A tryptophan, its broad indole ring projecting from a helix, is the most distinctive residue of this site. The target is a DUF1876 domain-containing protein from Catellatospora, possibly just one domain of it, and the binder is an antibody Fv. All structures and binding effects here are inferred by computation, not observed in experiments.

Target sequence: MTALKHWTLNVTIAEQDERRTSAVAVLVDDKGRILQSQATALRAPVDSYVPAVGDELAAGRALTALGWHLQAQAETDLDRSRG

Starting design: VH: EVQLQQSGAELVKPGASVKLSCTASGFSYKIPGGHWVKQRPEQGLEWIGRIDLENGETKYDPKFQGKATITADTSSNTAYLQLSSLTSEDTAVYYCARGQLPRYWGQGTTLTVSS VL: DIVLTQSQKFMSTSVGDRVSVTCKASQNIYNNLAWYQQKPGQSPKALIYSVSSRYSGVPDRFTGSGSGTDFTLTISNVQSEDLAEYFCQQFDYDLFTFGGGTKLEIK

The two are predicted to dock like this:
């Protein structure tokens, strides 16, 4: 029987003004452990105002940071299993 | 046990280039992040850049753009740092490090740039 | 550009004491902060990731706290082997940077 695990990932985006969009990514694993990250995207004054780009950049950066936190957790969990 | 073994000390003249190496062993799976860090005598740590060992993508601190080139050979589990147009400002200990943040550090390689 | 400032370059303490090393970021870095220890003549050692998570093998007398721009590494029950320089480090999508370091001396 294949063991299946269900994790949830929520991304919340806030378009704070024309220049600033922030995103929070929250991961909850099957044991209730919570991992989160946050990021901001700032529009350069010379760039066109396209809200979807701010949303995509902020969310993407938050998800990337979450991946780094998760892999750091994996690295130390592996060390504990060896020791 | 996880180990990062760096190449030996280098004494080079100004204007030359040098290529430092860092070989990883003891990992049960490949760790994707490969970092290089500079430490001048009695100074702090300066992040030079990183390479993603899975896809070869690099990122550099702007201060090292054009000075440093980071490469890797995944078959030998070795990362490289090439420094060009050496000056006395490049005299330092150079550390390699692995892990996303990173976790594991090499012993350091002393580079001396002297006439 | 994100700058991490460790305002105390040098700190002196005694075995058994509690000491706090501070790190201030020039802008909000959320929880993207790590701490490193470098003992004299040695390479850096990773202590803490994600502000407060200890790596395997790090004694629980090392604790990290803070958020946003203000972060602290606290060493309780200081031991003689804790003589080292301590660096905070931030990471984001584009760049990693280190604080200037804090040298801890044990009397």
């Amino acid at each position: 029987m294949t063991a299946l695990k269900h994790w949830t990932l929520n991304v919340t985006i806030a378009e704070q003004d024309e220049r600033r969009t922030s995103a929070v990514a929250v991961l909850v694993d099957d044991k209730g452990r919570i991992l989160q990250s946050q990021a901001t995207a700032l529009r350069a004054p010379v760039d066109s105002y396209v809200p979807a780009v701010g949303d995509e950049l902020a969310a993407g950066r938050a998800l990337t940071a979450l991946g780094w936190h998760l892999q750091a957790q994996a690295e130390t969990d592996l060390d504990r299993s060896r020791g | 046990e996880v180990q990062l073994q760096q190449s030996g000390a280098e004494l080079v003249k100004p204007g030359a280039s040098v290529k430092l190496s860092c070989t990883a062993s003891g990992f049960s799976y490949k760790i994707p992040g490969g970092h290089w860090v500079k430490q001048r005598p009695e100074q702090g740590l300066e992040w030079i850049g990183r390479i993603d060992l899975e896809n070869g993508e690099t990122k550099y601190d702007p201060k090292f753009q054009g000075k440093a080139t980071i490469t890797a050979d995944t078959s030998s589990n070795t990362a490289y740092l090439q420094l060009s147009s050496l000056t006395s400002e490049d005299t330092a200990v150079y550390y390699c490090a692995r892990g996303q943040l990173p976790r594991y550090w090499g012993q350091g390689t002393t580079l001396t740039v002297s006439s | 550009d994100i700058v991490l400032t460790q305002s105390q370059k040098f700190m002196s303490t005694s075995v058994g004491d509690r000491v706090s090393v501070t790190c201030k970021a020039s802008q909000n870095i959320y929880n993207n902060l790590a701490w490193y220890q470098q003992k004299p003549g040695q390479s850096p050692k990773a202590l803490i990731y994600s502000v407060s998570s200890r790596y395997s093998g790090v004694p629980d007398r090392f604790t990290g706290s803070g958020s946003g721009t203000d972060f602290t590494l606290t060493i309780s029950n200081v031991q003689s082997e804790d003589l080292a320089e301590y660096f905070c480090q931030q990471f984001d999508y584009d760049l990693f940077t280190f604080g200037g370091g804090t040298k801890l001396e044990i009397k």

Numbering runs sequentially along each chain. Binder residues are marked VH or VL, and unmarked residues belong to the target. The site comprises a helical face from Arg61 to Arg82, including Trp68, and a neighboring strand from Gln36 to Thr40. Each round modifies the current lead, initially the starting design, and is compared with it.

## Round 1: VH 101, VH 104 and VL 56

VH Leu101Tyr/Tyr104Thr and VL Ser56Gln enter together. In CDR-H3, VH Leu101 rests on Ala72, and VH Tyr104 packs and hydrogen-bonds with Asp79. In CDR-L2, VL Ser56 touches Asp79 and Arg80 and makes a backbone hydrogen bond to Thr76.

Computed for this trio: weaker binding, so all three are discarded. No reliable pose emerges, and no single substitution can be blamed.

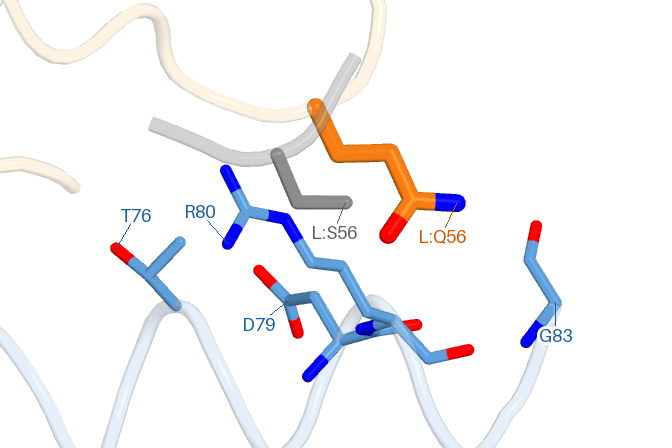
VL Ser56Gln near Thr76, Asp79, Arg80 and Gly83, with the old side chain gray, the new one orange and target residues blue. The close-ups each come from a single predicted structure, whose polar contacts are dashed; a bond that most other predictions lack is treated as absent in the text.

## Round 2: VL 56

VL Ser56Tyr replaces the same small residue beside Thr76, Asp79 and Arg80.

Predicted target engagement improves, and this design becomes the current lead. The tyrosine keeps the serine's contacts and also reaches Gly83, packing against it and hydrogen-bonding to its backbone. A long, rigid side chain with a polar tip probably suits the end of the helix.

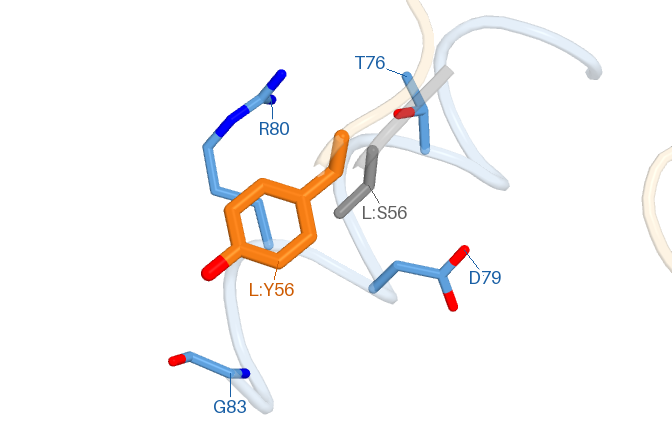
VL Ser56Tyr beside Thr76, Asp79, Arg80 and Gly83.

## Round 3: VL 49

VL Tyr49Gln alters a framework residue that lies across Ala72, Gln73 and Thr76 and hydrogen-bonds to Gln73.

Under this substitution, the interface is expected to weaken, so the tyrosine stays. Glutamine offers a hydrogen bond to Thr76 but none of the packing. The pose shifts, gaining some contacts while VL Tyr30 loses Ala39 and Thr40. The ring may help seat the binder on the helix.

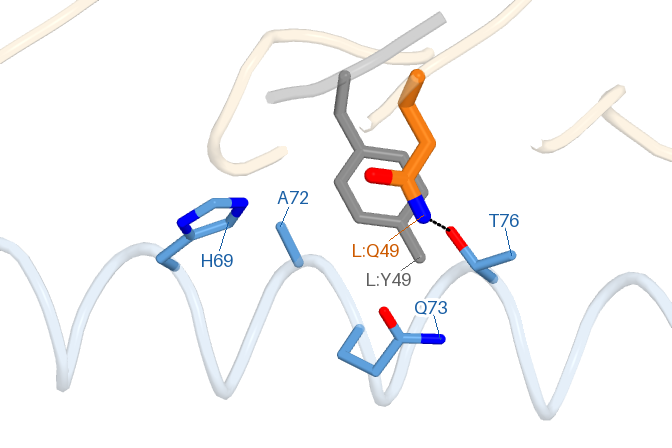
VL Tyr49Gln with His69, Ala72, Gln73 and Thr76.

## Round 4: VL 31

VL Asn31Ser shortens a CDR-L1 residue that hydrogen-bonds to the Gln36 backbone and to His69, against which it also packs.

Computed for the serine: weaker binding, and it is not kept. It only grazes both partners. Asparagine's amide can donate and accept hydrogen bonds, and apparently has the reach to bridge strand and helix.

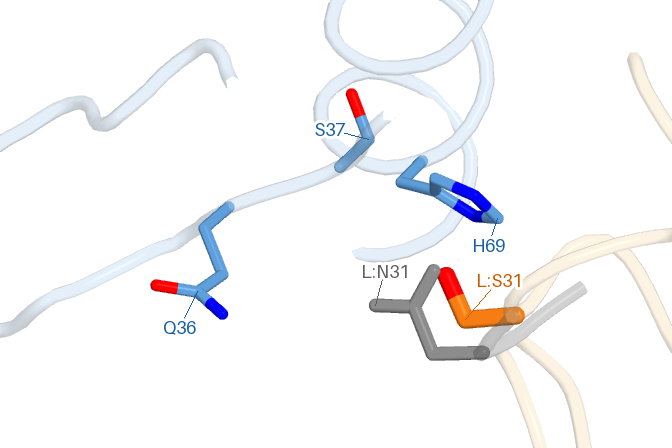
VL Asn31Ser near Gln36, Ser37 and His69.

## Round 5: VL 31

VL Asn31Gly removes the side chain lying between Gln36 and His69.

Predicted engagement falls relative to the current lead, which stands. Glycine hardly contacts either residue, and VL Asn32 also loses its hydrogen bond to His69, although VL Phe91 picks up Ala65. As with serine, the missing bridge is the likely cause.

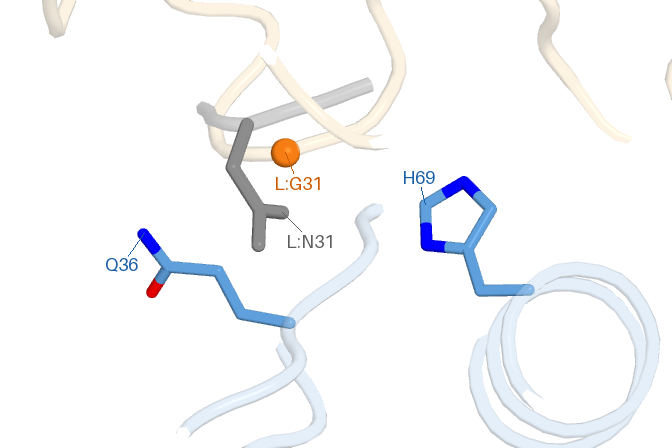
VL Asn31Gly near Gln36 and His69, with the old binder superimposed on the new pose.

## Round 6: VH 28

VH Ser28Gly removes a CDR-H1 hydroxyl at a position that hydrogen-bonds to Arg82.

The modelled interface becomes neither stronger nor weaker, and the serine remains. The bond disappears, as does VL Tyr93's packing on Thr64. A hydrogen bond at the rim may be worth little because water can replace it.

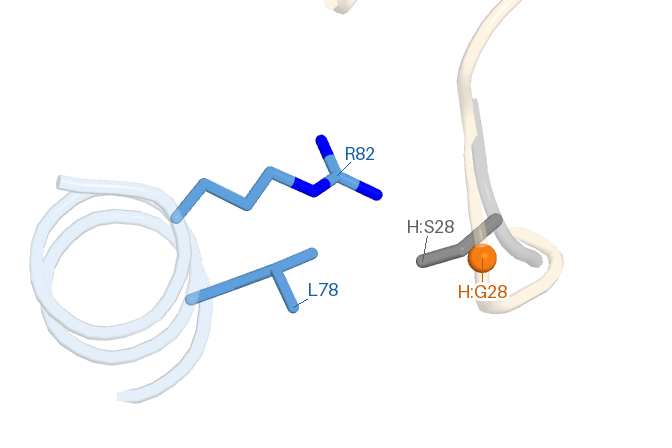
VH Ser28Gly beside Leu78 and Arg82.

## Round 7: VL 49

VL Tyr49Met puts a flexible, nonpolar side chain in place of the ring covering Ala72, Gln73 and Thr76.

Computed for the methionine: much weaker binding, and it is rejected. The binder cannot be placed with confidence, so there are no new contacts to interpret. Hydrophobicity alone seems insufficient here.

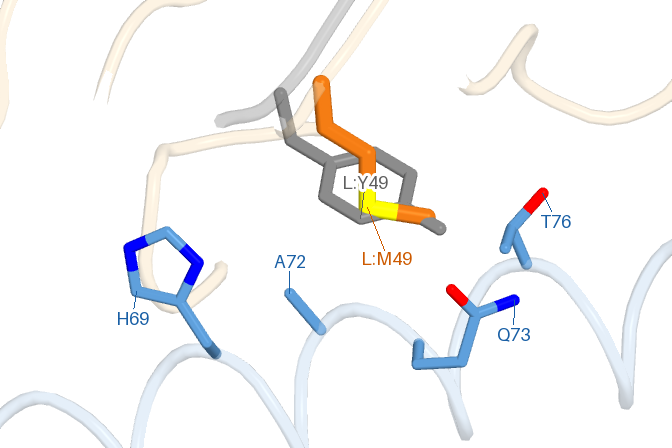
VL Tyr49Met with His69, Ala72, Gln73 and Thr76.

## Round 8: VL 30

VL Tyr30Gln changes a CDR-L1 residue that lies along Gln38 and Ala39 and hydrogen-bonds to Thr40.

Engagement is predicted to drop, so the current lead is retained. The pose is again uncertain. Glutamine can form hydrogen bonds, but plausibly lacks the flat surface needed to cover the strand.

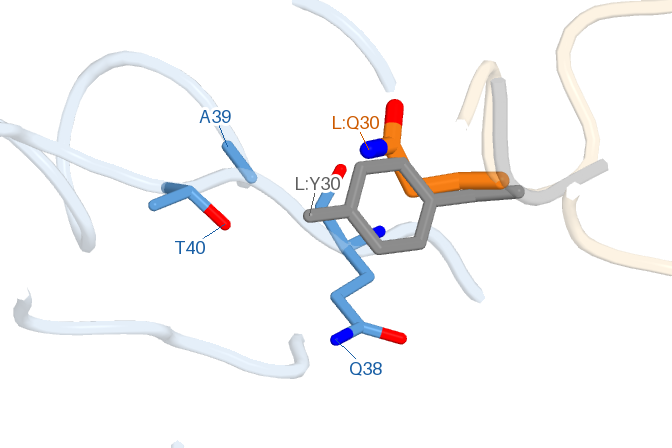
VL Tyr30Gln near Gln38, Ala39 and Thr40.

## Round 9: VH 104

VH Tyr104Thr, now alone, replaces the tyrosine that packs and hydrogen-bonds with Asp79.

The interface is expected to stay about as strong, and the substitution is not adopted. Threonine makes no lasting target contact, but VH Arg103, Asp79's salt-bridge partner, now also packs against it and may compensate. This suggests that round 1's loss came from the other substitutions or from the combination.

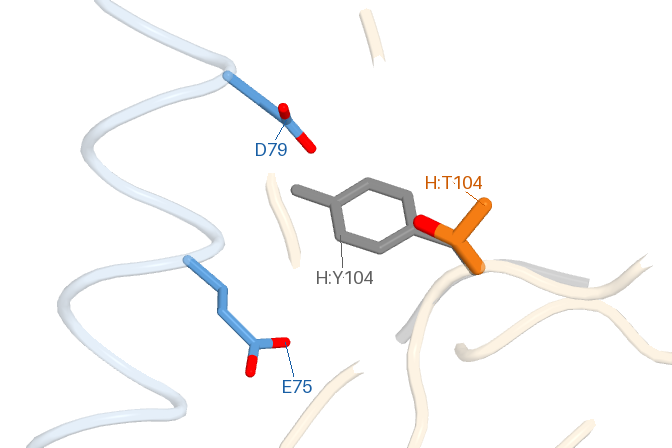
VH Tyr104Thr near Glu75 and Asp79.

## Round 10: VH 100

VH Gln100Ala trims a CDR-H3 residue that packs on Trp68 and Gln71 and makes a backbone hydrogen bond to Glu75.

Computed for the alanine: tighter binding, making this the current lead. All those contacts survive, and VH Pro32 now meets Gln71, though VL Ser50 stops packing on His69. A methyl group may fill the space adequately without the cost of immobilizing a long polar side chain.

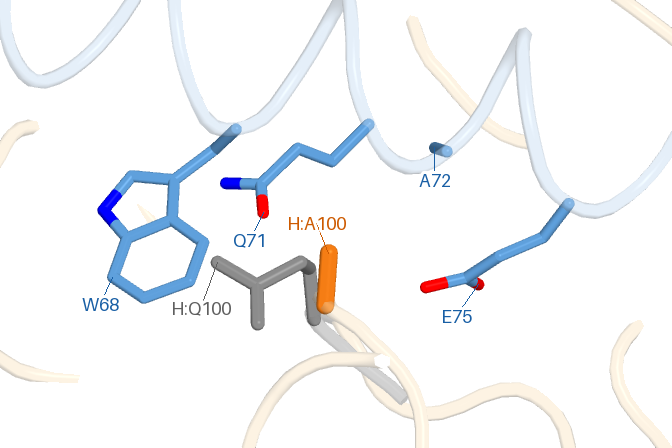
VH Gln100Ala among Trp68, Gln71, Ala72 and Glu75.

## Round 11: VL 55

VL Tyr55Leu replaces a CDR-L2 residue that only brushes Ala72 and Thr76.

Predicted engagement is reduced, and the tyrosine is kept. Leucine does pack on Thr76, but VH Arg50 loses its packing on Trp68, VH Tyr104 on Asp79, and VL Phe91 on His69 while gaining Ala65. The tyrosine may therefore support the arrangement of both chains.

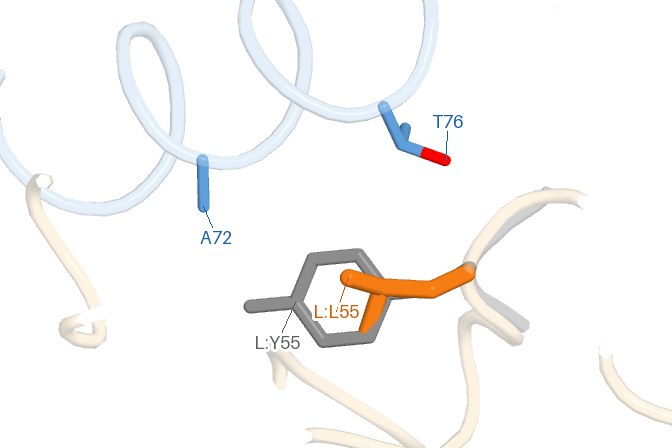
VL Tyr55Leu beside Ala72 and Thr76.

## Round 12: VH 27

VH Phe27Trp enlarges a CDR-H1 ring that scarcely reaches Arg82.

Under this substitution, the modelled interface is about as strong as before, so the current lead stands. Tryptophan finds no consistent target contact, and its extra surface presumably goes unused.

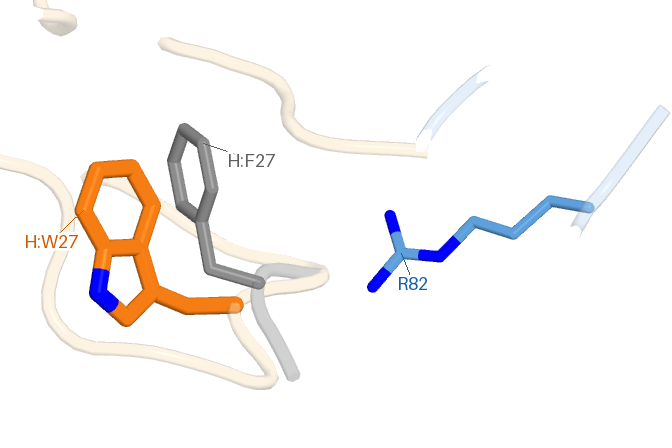
VH Phe27Trp near Arg82.

## Round 13: VL 49

VL Tyr49Arg places a positive charge where the ring packs on Ala72, Gln73 and Thr76.

Computed for the arginine: weaker binding, and it is set aside. It still packs on Ala72 and Gln73 and hydrogen-bonds to Thr76, but VL Tyr56 loses its backbone bond to Thr76 and VH Ser28 its bond to Arg82. Glutamine, methionine and arginine are all flexible, which suggests that this patch prefers a rigid, flat partner.

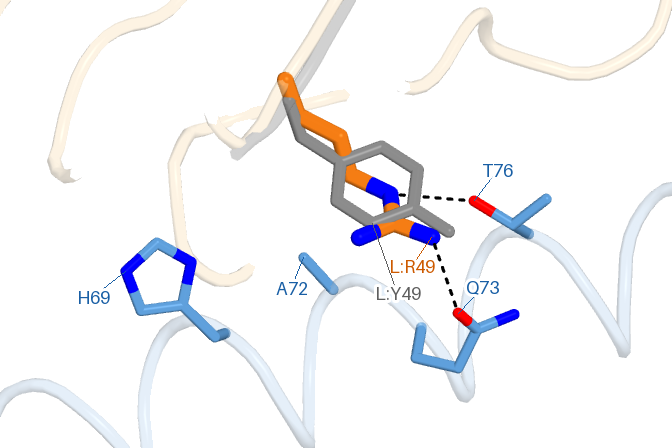
VL Tyr49Arg with His69, Ala72, Gln73 and Thr76.

## Round 14: VH 27, 33 and 52

VH Phe27Trp/Gly33Tyr/Asp52Asn changes two positions in CDR-H1 and one in CDR-H2. VH Phe27 grazes Arg82, and the other two have no stable target contact.

Predicted engagement improves, and all three enter the current lead. VH Tyr33 packs on Trp68, VH Trp27 only skims Arg82, and VH Asn52 stays out of contact. VH Pro32 loses Gln71. Since VH Phe27Trp alone changed little, the new aromatic contact is an attractive explanation, but it is not separated from the removal of a negative charge at VH 52.

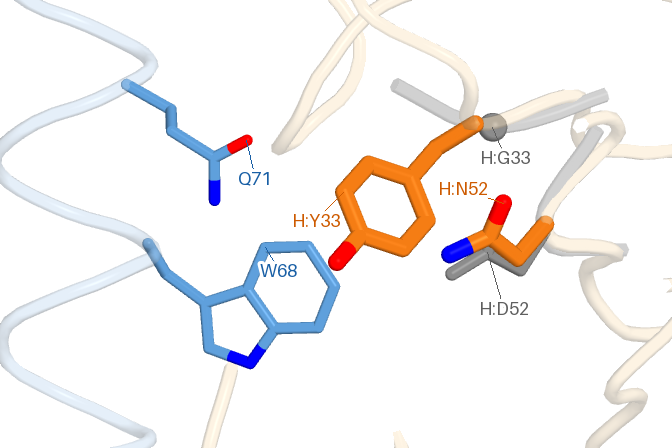
VH Gly33Tyr/Asp52Asn with Trp68 and Gln71.

## Round 15: VL 91

VL Phe91Leu replaces a CDR-L3 ring that touches both Trp68 and His69.

The interface is expected to weaken, so phenylalanine stays. Leucine packs only on Trp68. VL Asn31 loses its packing on His69 and VL Tyr93 its hydrogen bond to Arg61. New contacts from VL Ser50 to His69 and from the VL Tyr93 backbone to Trp68 apparently do not compensate. A flat ring likely fits the two aromatic neighbors better.

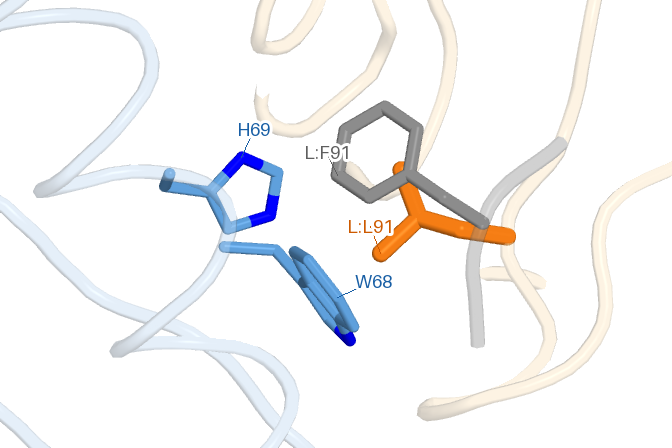
VL Phe91Leu beside Trp68 and His69.

## The resulting design

The best design overall comes from round 14 and carries VH Phe27Trp/Gly33Tyr/Asp52Asn/Gln100Ala and VL Ser56Tyr. It is predicted to bind far better than the starting design, with a confidently modelled interface.

Final design: VH: EVQLQQSGAELVKPGASVKLSCTASGWSYKIPYGHWVKQRPEQGLEWIGRINLENGETKYDPKFQGKATITADTSSNTAYLQLSSLTSEDTAVYYCARGALPRYWGQGTTLTVSS VL: DIVLTQSQKFMSTSVGDRVSVTCKASQNIYNNLAWYQQKPGQSPKALIYSVSSRYYGVPDRFTGSGSGTDFTLTISNVQSEDLAEYFCQQFDYDLFTFGGGTKLEIK

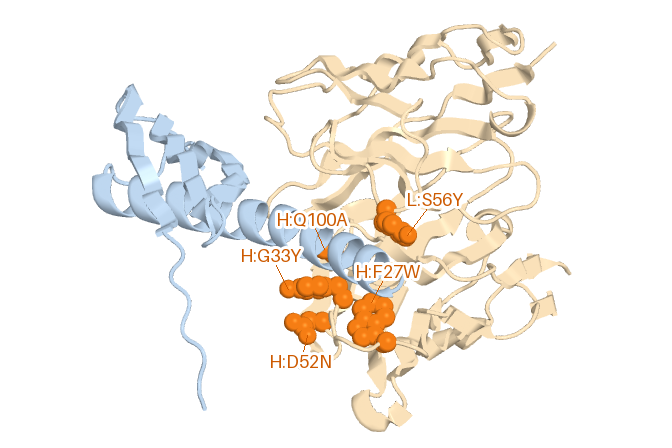
The whole final complex, with the target pale blue, the binder pale orange and side chains that differ from the start as orange spheres.

## What the target wants

The predictions favor surrounding Trp68 and His69 with rings and well-placed polar groups: phenylalanine at VL 91, probably tyrosine at VH 33, and asparagine at VL 31 to link His69 with the strand. Close to Trp68 and Gln71, a small alanine at VH 100 is preferred to glutamine.

They also favor tyrosine at VL 30 along the strand, VL 49 across the helix, VL 55 as apparent support, and VL 56 reaching Gly83. VH 27, 28 and 104 tolerate the substitutions tried. Avoid shortening VL Asn31 or trading the VL rings for nonaromatic side chains, even when the replacement adds a contact of its own.